Mutations in a minibinder against a DUF1090 protein

The target is a DUF1090 domain-containing protein from Alcaligenaceae.

Target sequence: MSALDSLFMWLSLISCAAVGDHAWVSRIRPAQAADPACDRKAAEIERQIGYAQGAGNRARLDGLRKALAANRENCTDSRLIEGLKQDIAEQQEEIDALRAEVREKESEGRYDKVKKLERKLADAQQDLKDLQQSLAEMGKP

Starting binder sequence: VFFKRPRRIRRRIMRFLRRRLNGGGDDDDDDDDDDFDDDIEAIRNLTPAERDELIAEMEANMRFA

Co-folded model of the target and the binder:
């Protein structure tokens, strides 16, 4: 009875245990966070694609697929942020134009138009708030 | 293609199409911007399916940003 055979088998088991943990847990800090807002946008478009497929809505599906392809090809978080800043500036210009129209129609006594313009102005102001919220969320994981 | 136009014009086009496709065409105020009128004329020859496709593409590009 040789105890050396047992020791040899035991050593073989130990050498197998040392290898697997280099699965480069560096995968925990991967490049997959390079453009997180673009990734969130792509994930939402993919979710909407699933809904369009389930509903059989071919036209919506085709439009969503075009948007997803453009995101995969061209999206960066910097471009999303700059686009939102431009959208906010343009929305402010629209609000300013609507305010000018309200003043013009008030001076003409066109109170039917003033009421309609004030509804549009309120909607435009809400759109501005939504854009500002979207920009504020761009910096969040 | 007309998507190269300023984002403001694209956003106004999207609101116009959503209202029209949803049957909410009670506004008479979609009218004051010459660039907007030209863009609306370019869209008028699209089929309903082509308009739905365009709206979905524009919405995804603008809303999920």
């Amino acid at each position: 009875m040789s105890a050396l055979d047992s020791l040899f088998m035991w050593l073989s088991l130990i050498s197998c245990a040392a290898v697997g943990d280099h699965a480069w847990v560096s995968r925990i800090r991967p490049a997959q966070a390079a453009d997180p807002a673009c990734d969130r946008k792509a994930a939402e478009i993919e979710r909407q694609i699933g809904y369009a497929q389930g509903a059989g809505n071919r036209a919506r599906l085709d439009g969503l697929r075009k948007a997803l392809a453009a995101n995969r090809e061209n999206c960066t978080d910097s471009r999303l942020i700059e686009g939102l800043k431009q959208d906010i500036a343009e929305q402010q210009e629209e609000i300013d134009a609507l305010r000018a129209e309200v003043r013009e129609k008030e001076s003409e006594g066109r109170y039917d138009k003033v009421k309609k313009l004030e509804r549009k102005l309120a909607d435009a102001q809400q759109d501005l708030k939504d854009l500002q919220q979207s920009l504020a969320e761009m910096g969040k994981p | 293609v007309f998507f190269k136009r300023p984002r403001r014009i694209r956003r106004r086009i999207m609101r116009f199409l959503r209202r029209r496709l949803n049957g909410g065409g009670d506004d008479d105020d979609d009218d004051d911007d010459d660039d907007f009128d030209d863009d609306i004329e370019a869209i008028r020859n699209l089929t309903p399916a082509e308009r739905d496709e365009l709206i979905a593409e524009m919405e995804a590009n603008m809303r999920f940003a």

Every structure and binding effect described here comes from computation, and none has been measured.

1. R11Y/D29W/D32K/E57V ranks worse than the starting binder, which remains the running best. In the binder's first helix, R11 has a salt bridge to target D87 and a hydrogen bond to target Q91, whereas tyrosine only grazes Q91. Binder W29 gives up a salt bridge to target K120, V57 keeps target G63 but loses K66, and K32 trades one like-charge neighbour for another. The lost charge pairs plausibly account for the decline.

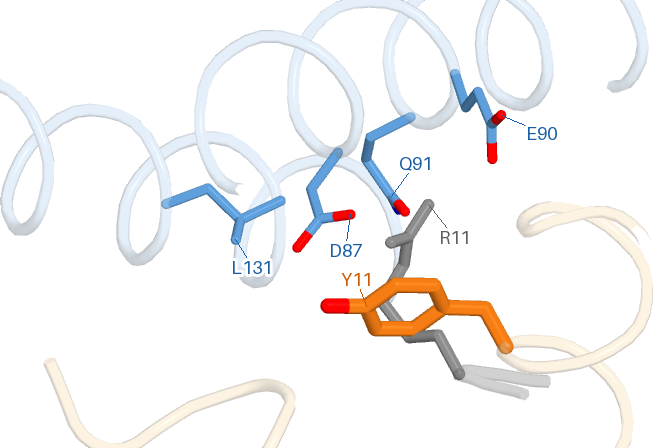
R11Y near target D87, E90 and Q91, with the old side chain in gray, the new one in orange and target residues in blue. Only one of the repeated predictions is pictured each time, with dashes for its possible hydrogen bonds; the discussion ignores those that don't recur across predictions.

2. R7N/D28S/E53P/F64R brings a large predicted loss. In the running best, binder R7, D28 and E53 pair with target D87, K113 and K66, and binder F64 rests against target E44, I45 and Q48. The variant cannot be placed reliably, so its contacts are unknown. It removes three paired charges, and proline may also distort the binder's third helix.

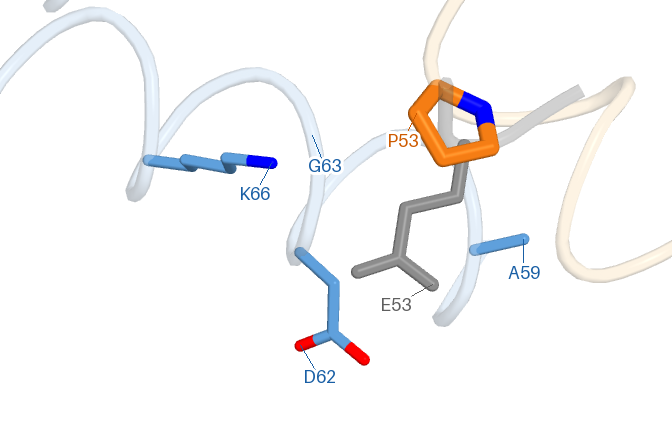
E53P with target A59, D62, G63 and K66.

3. With P6R/A49L/E53L/E57W, predicted affinity falls sharply. Binder E53 and E57 both meet target K66 in the running best, one by a salt bridge and the other by packing. No dependable binding geometry emerges for the variant, but leucine and tryptophan seem poor substitutes for acids beside a lysine. Binder P6 and A49 have little or no contact to lose.

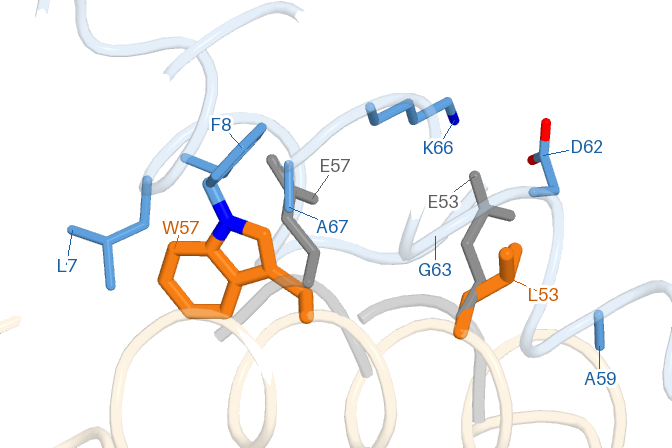
E53L and E57W beside target D62, G63, K66 and A67.

4. R11H/D29F/E53D/N61L ranks far worse, and its placement is uncertain. It alters the binder's salt-bridge partners for target D87, K120 and K66, along with N61, which has a backbone hydrogen bond with target K41. Aspartate keeps the charge of E53 with a shorter reach, but its effect cannot be separated from the more drastic mutations.

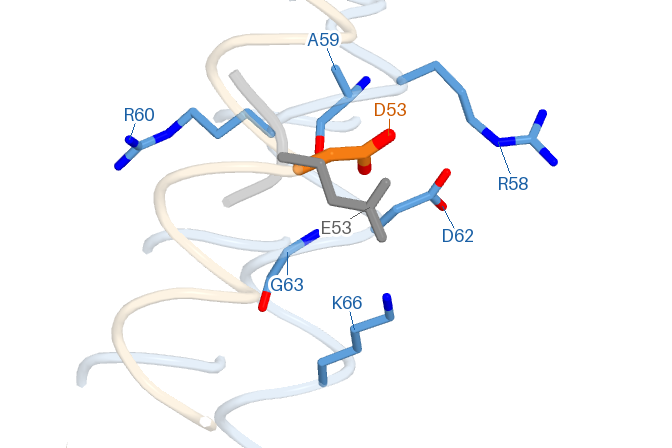
E53D overlaid on the earlier design's pose, near target A59, D62 and K66.

5. M14L/G24E/F36D/D38E leaves predicted affinity about the same and is not carried forward. None of these binder positions holds a steady contact with the target before or after mutation. That probably explains why added negative charge and the loss of an aromatic ring are tolerated.

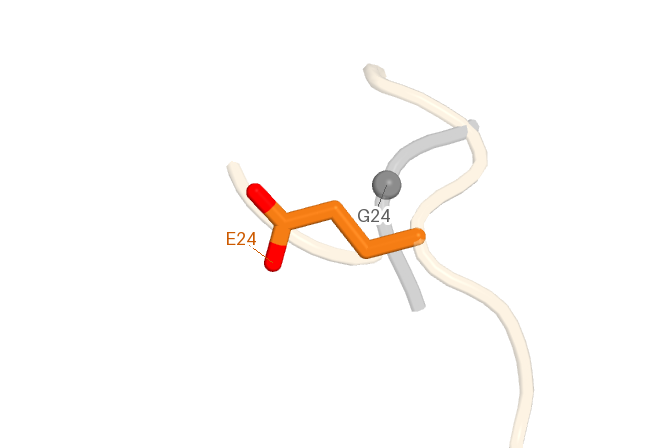
G24E with the old binder overlaid on the new pose and no target residue close enough to draw.

6. R7E/R8N gives a predicted loss. Binder R7 lies against target G83 and D87 and forms a salt bridge with the latter, while R8 only brushes target E90 and E94. The new contacts are unresolved, but replacing two positive side chains with an acid and an amide likely suits this acidic target helix poorly.

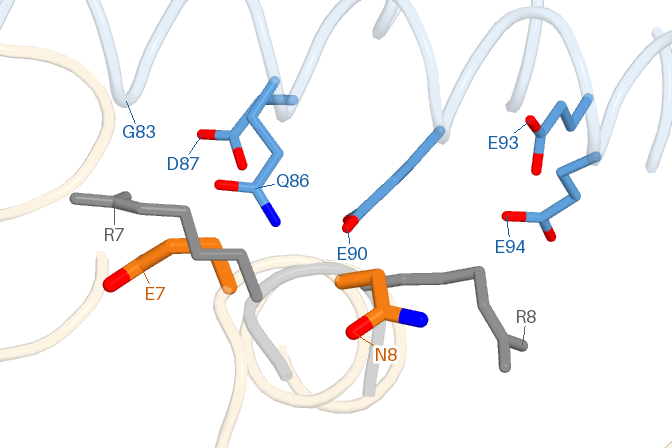
R7E and R8N with target G83, D87, E90 and E94.

7. For R7K/R11A/A49L/N61E, the predicted loss is large. Both binder arginines that pair with target D87 are replaced: lysine keeps the charge with fewer hydrogen-bonding options, and alanine offers neither. Binder N61, by target K41, also becomes an acid. Without a trustworthy model of the complex, weaker pairing with D87 is only one possible cause.

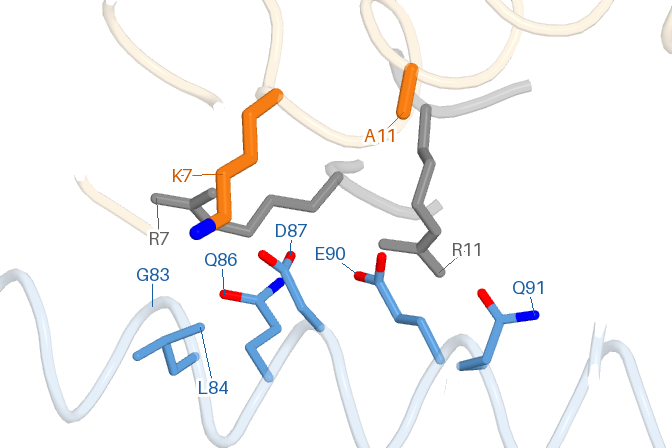
R7K and R11A overlaid on the earlier design's pose, near target D87, E90 and Q91.

8. D52E/F64Y ranks worse. Both mutations are conservative: binder D52, which only skims target A59, grows by one carbon, and the binder ring against target E44, I45 and Q48 gains a hydroxyl. The variant's position on the target is unclear, and the old contacts do not explain the loss.

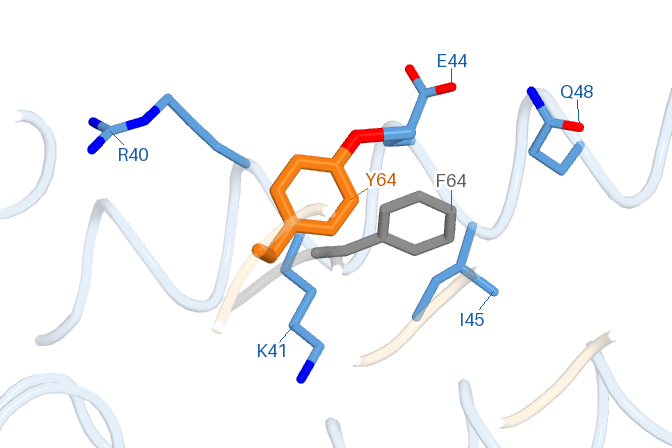
F64Y among target K41, E44, I45 and Q48.

9. Predicted affinity falls steeply with R8N/R11K/E59D/N61T. The running best pairs binder R11 with target D87 and binder E59 with target R60. Both charges survive, so side-chain length and shape may matter too. However, the variant has no reliable pose, and the mutations at binder R8 and N61 could equally contribute.

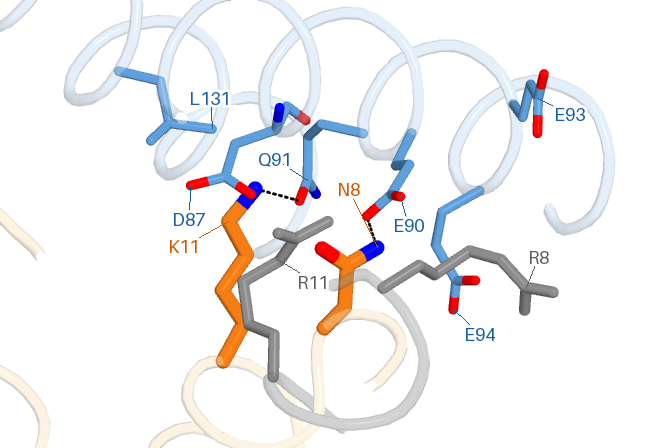
R11K and R8N with target D87, E90, Q91 and E94.

10. R7L/D29F/F64Y/A65S ranks far below the running best. Hydrophobic side chains replace binder R7 and D29 and cannot reproduce their salt bridges to target D87 and K120. This may be the main cost, although the binder's last two residues change as well and the new interface cannot be read with confidence.

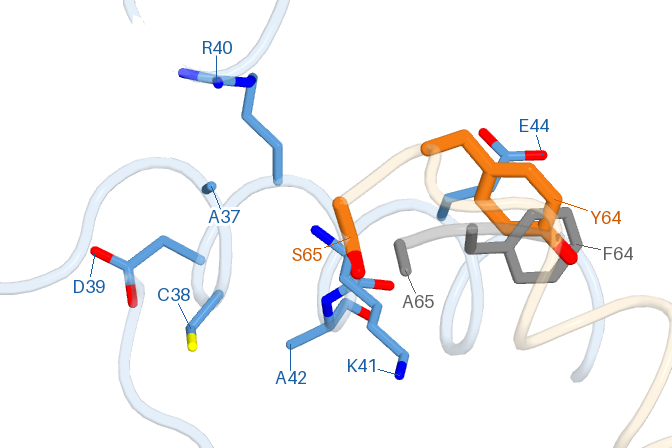
F64Y and A65S overlaid on the earlier design's pose, near target R40, K41 and E44.

11. R8F/D29P/D52S/F64I produces a large predicted loss, with no well-defined complex. Proline removes the binder charge that pairs with target K120 and restricts the acidic loop. Isoleucine replaces the flat ring lying on target E44, I45 and Q48 with a smaller, branched group. Either could matter, while binder R8 and D52 have only faint contacts at stake.

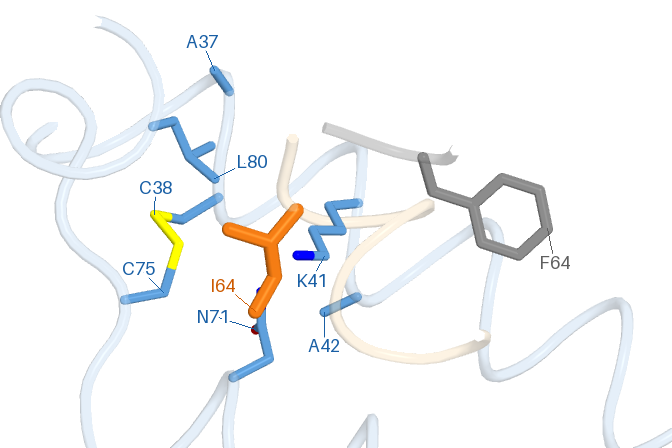
F64I overlaid on the earlier design's pose, near target C38, K41 and L80.

12. E53Q/A60V/N61K/F64Y ranks far worse. Glutamine cannot keep the salt bridge from binder E53 to target K66, and K61 puts a positive charge where the binder meets target K41. Valine enlarges binder A60, which touches target I45. The charge changes offer a plausible explanation, though the modelled arrangement is too uncertain to confirm it.

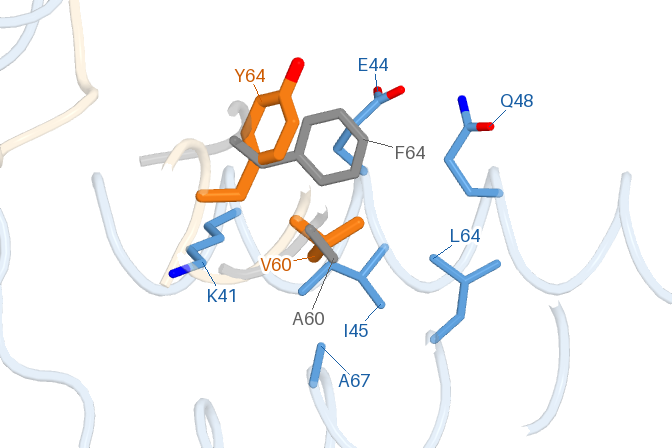
F64Y and A60V overlaid on the earlier design's pose, near target K41, I45, Q48 and L64.

13. With P6M/D32Y/D52E/E53P, predicted affinity falls a long way. Replacing binder D32 removes an acid near target E101, but any relief is evidently outweighed. Proline at binder position 53 eliminates the partner of target K66 and lacks the backbone hydrogen that a helix normally uses. It is a reasonable suspect, although the variant's contacts remain undetermined.

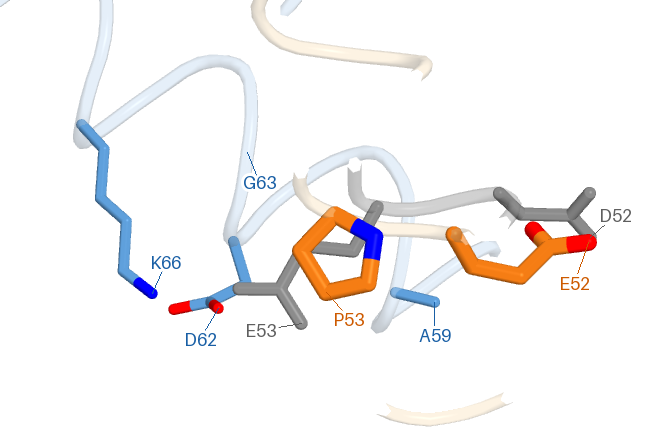
E53P and D52E beside target A59, D62, G63 and K66.

14. D32A/E53Q/A56S/E57D is a large predicted loss, so the starting binder is still the running best. Binder E53, A56 and E57 form one helical face over target A59, R60, D62, G63 and K66. The variant cannot be positioned with confidence, but neutralising one acid, shortening another and adding a hydroxyl at a packed site may together spoil that fit.

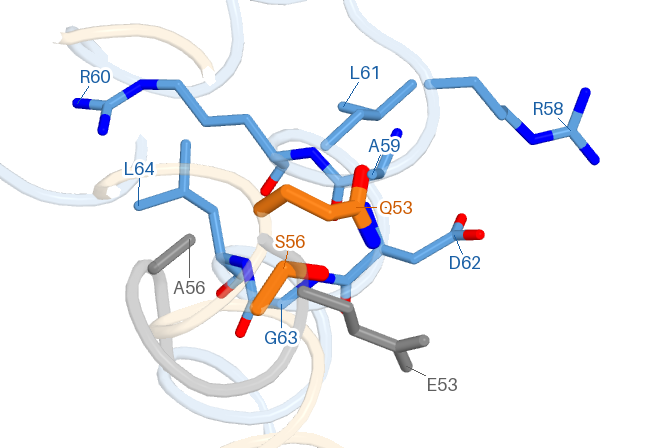
A56S and E53Q overlaid on the earlier design's pose, near target A59, R60, D62 and G63.

15. D28E/F64Y ranks better and becomes the running best. Binder E28 loses the salt bridge that D28 makes with target K113. Binder Y64 leaves the phenylalanine's site on target E44, I45 and Q48 to lie against L80, L84 and L131 and hydrogen bond to D87. Tyrosine suits a leucine patch edged by an acid, which may explain the gain. Yet F64Y also appears in variants 8, 10 and 12, which all rank worse, so any benefit seems to depend on the accompanying mutations.

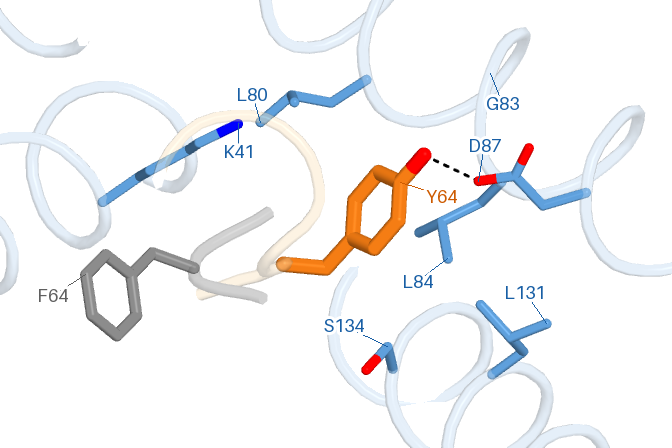
F64Y with target L80, L84, D87 and L131.

16. R11D/R15K/D27T/E28Q ranks far worse than the new running best. There, binder R11 hydrogen bonds to target Q91 and R15 pairs with target D127, while D27 and E28 make little or no contact. The variant's binding mode is unresolved, but aspartate at position 11 would face an acidic target surface, making repulsion a likely contributor.

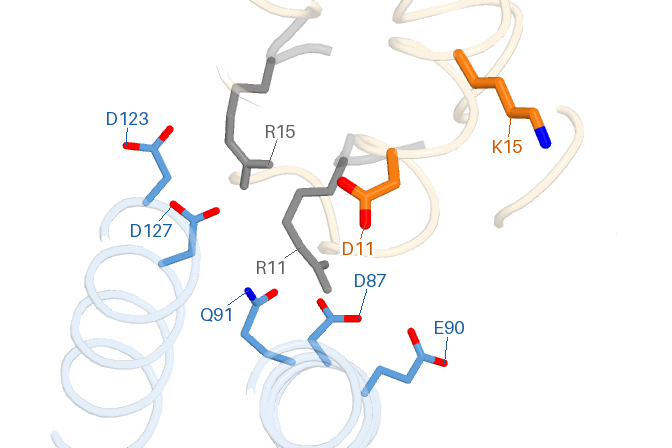
R11D and R15K overlaid on the earlier design's pose, near target D87, Q91 and D127.

17. K4G/R7Y causes a large predicted loss. Binder R7 packs against target D87 and forms a salt bridge that tyrosine cannot make. Binder K4 has no lasting target contact, though glycine could loosen the segment before the first helix. No credible pose is available to distinguish these effects.

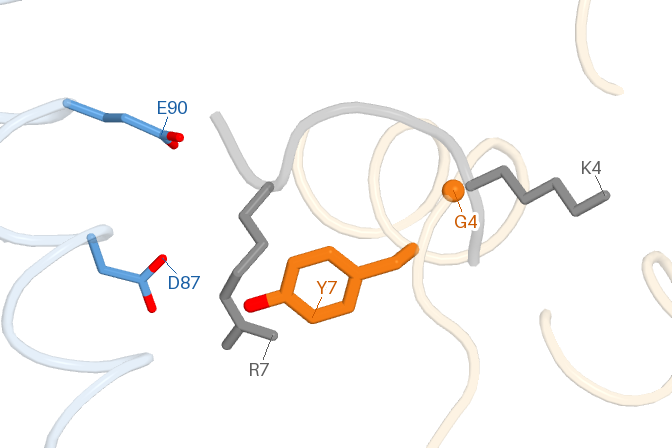
R7Y and K4G overlaid on the earlier design's pose, near target D87 and E90.

18. R7Y/I43A/A60I/A65P yields a predicted gain, and all four mutations enter the running best. The binder shifts on the target. Its Y7 lies against target D87, E90, Q91 and L131, with a backbone hydrogen bond to E90, while its R10 takes over the salt bridge to D87. Binder I60 reaches target L64 and A67 as well as I45, P65 settles on target G83 and L84, and position 43 stays out of contact. Binder R11 gains packing on target A124 and binder E57 on target A67, while the links from binder R11, R15 and E53 to target Q91, D127 and A59, respectively, are lost. Broader hydrophobic packing and a replacement partner for D87 may explain why R7Y is accommodated here, in contrast to variant 17.

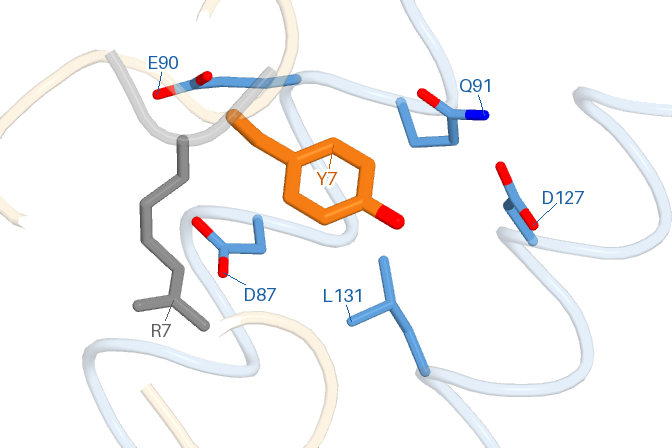
R7Y among target D87, E90, Q91, D127 and L131.

19. With V1S/A42R/D52T/R63K, predicted affinity rises, and the variant becomes the running best. Binder T52 packs against target A59 and R60, which D52 only grazes, perhaps helped by threonine's methyl group. Binder K63 loses the backbone hydrogen bond of R63 to target S134, and binder R11 leaves target A124. Positions 1 and 42 have no steady contact before or after. The packing at 52 is the clearest candidate for the gain, but it is not tested alone.

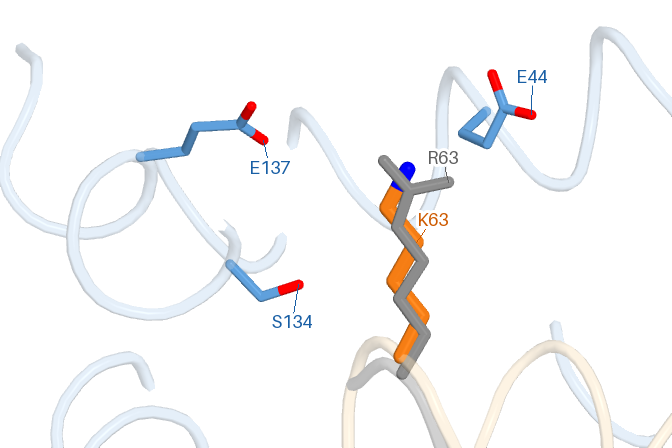
R63K with target E44, S134 and E137.

Variant 19 is the best design overall. It carries V1S/R7Y/D28E/A42R/I43A/D52T/A60I/R63K/F64Y/A65P, ranks far better than the start and has a confidently predicted interface.

Final binder sequence: SFFKRPYRIRRRIMRFLRRRLNGGGDDEDDDDDDDFDDDIERARNLTPAERTELIAEMEINMKYP

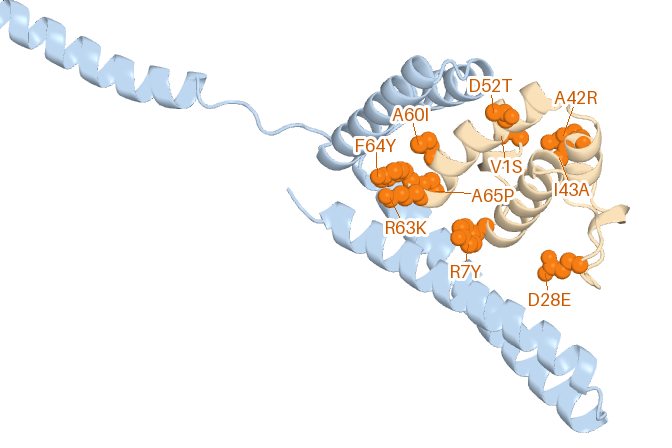
The whole final complex, with the target in pale blue, the binder in pale orange and side chains that differ from the start as orange spheres.

The predictions favor a binder that matches the target's separate acidic and basic patches and covers the nonpolar surface beside them. Every variant combines mutations, so preferences at single positions are inferences. On the binder's first helix, arginines suit the acidic patch: in the final model, R10 pairs with target D87, R11 pairs with target D127 and R8 rests on target E94. Binder Y7 adds packing on target D87, Q91, D127 and L131, but is favored only in designs where R10 supplies the salt bridge. The binder's long loop offers acids to the target's lysines, with D29 meeting K116 and D31 meeting K113.

On the binder's third helix, the predictions favor glutamates at 53 and 57 beside target K66 and at 59 opposite target R60. Around them sit threonine at 52 on target A59 and R60, a small alanine at 56 over target G63, and a larger hydrophobic isoleucine at 60 against target I45, L64 and A67. At the binder's tail, the favored pair is tyrosine and proline. P65 covers target G83, L84 and D87, while Y64 ends up against target K41, E44 and M138, so its leucine contacts in variant 15 do not appear essential.

The predictions argue against acids at binder positions 7 and 11, loss of the acid at 29, and proline within the third helix. Every variant that replaces binder R11, D29, E53, E57 or N61 ranks worse, including those with conservative substitutions, so these residues are best kept until single mutations can separate their effects.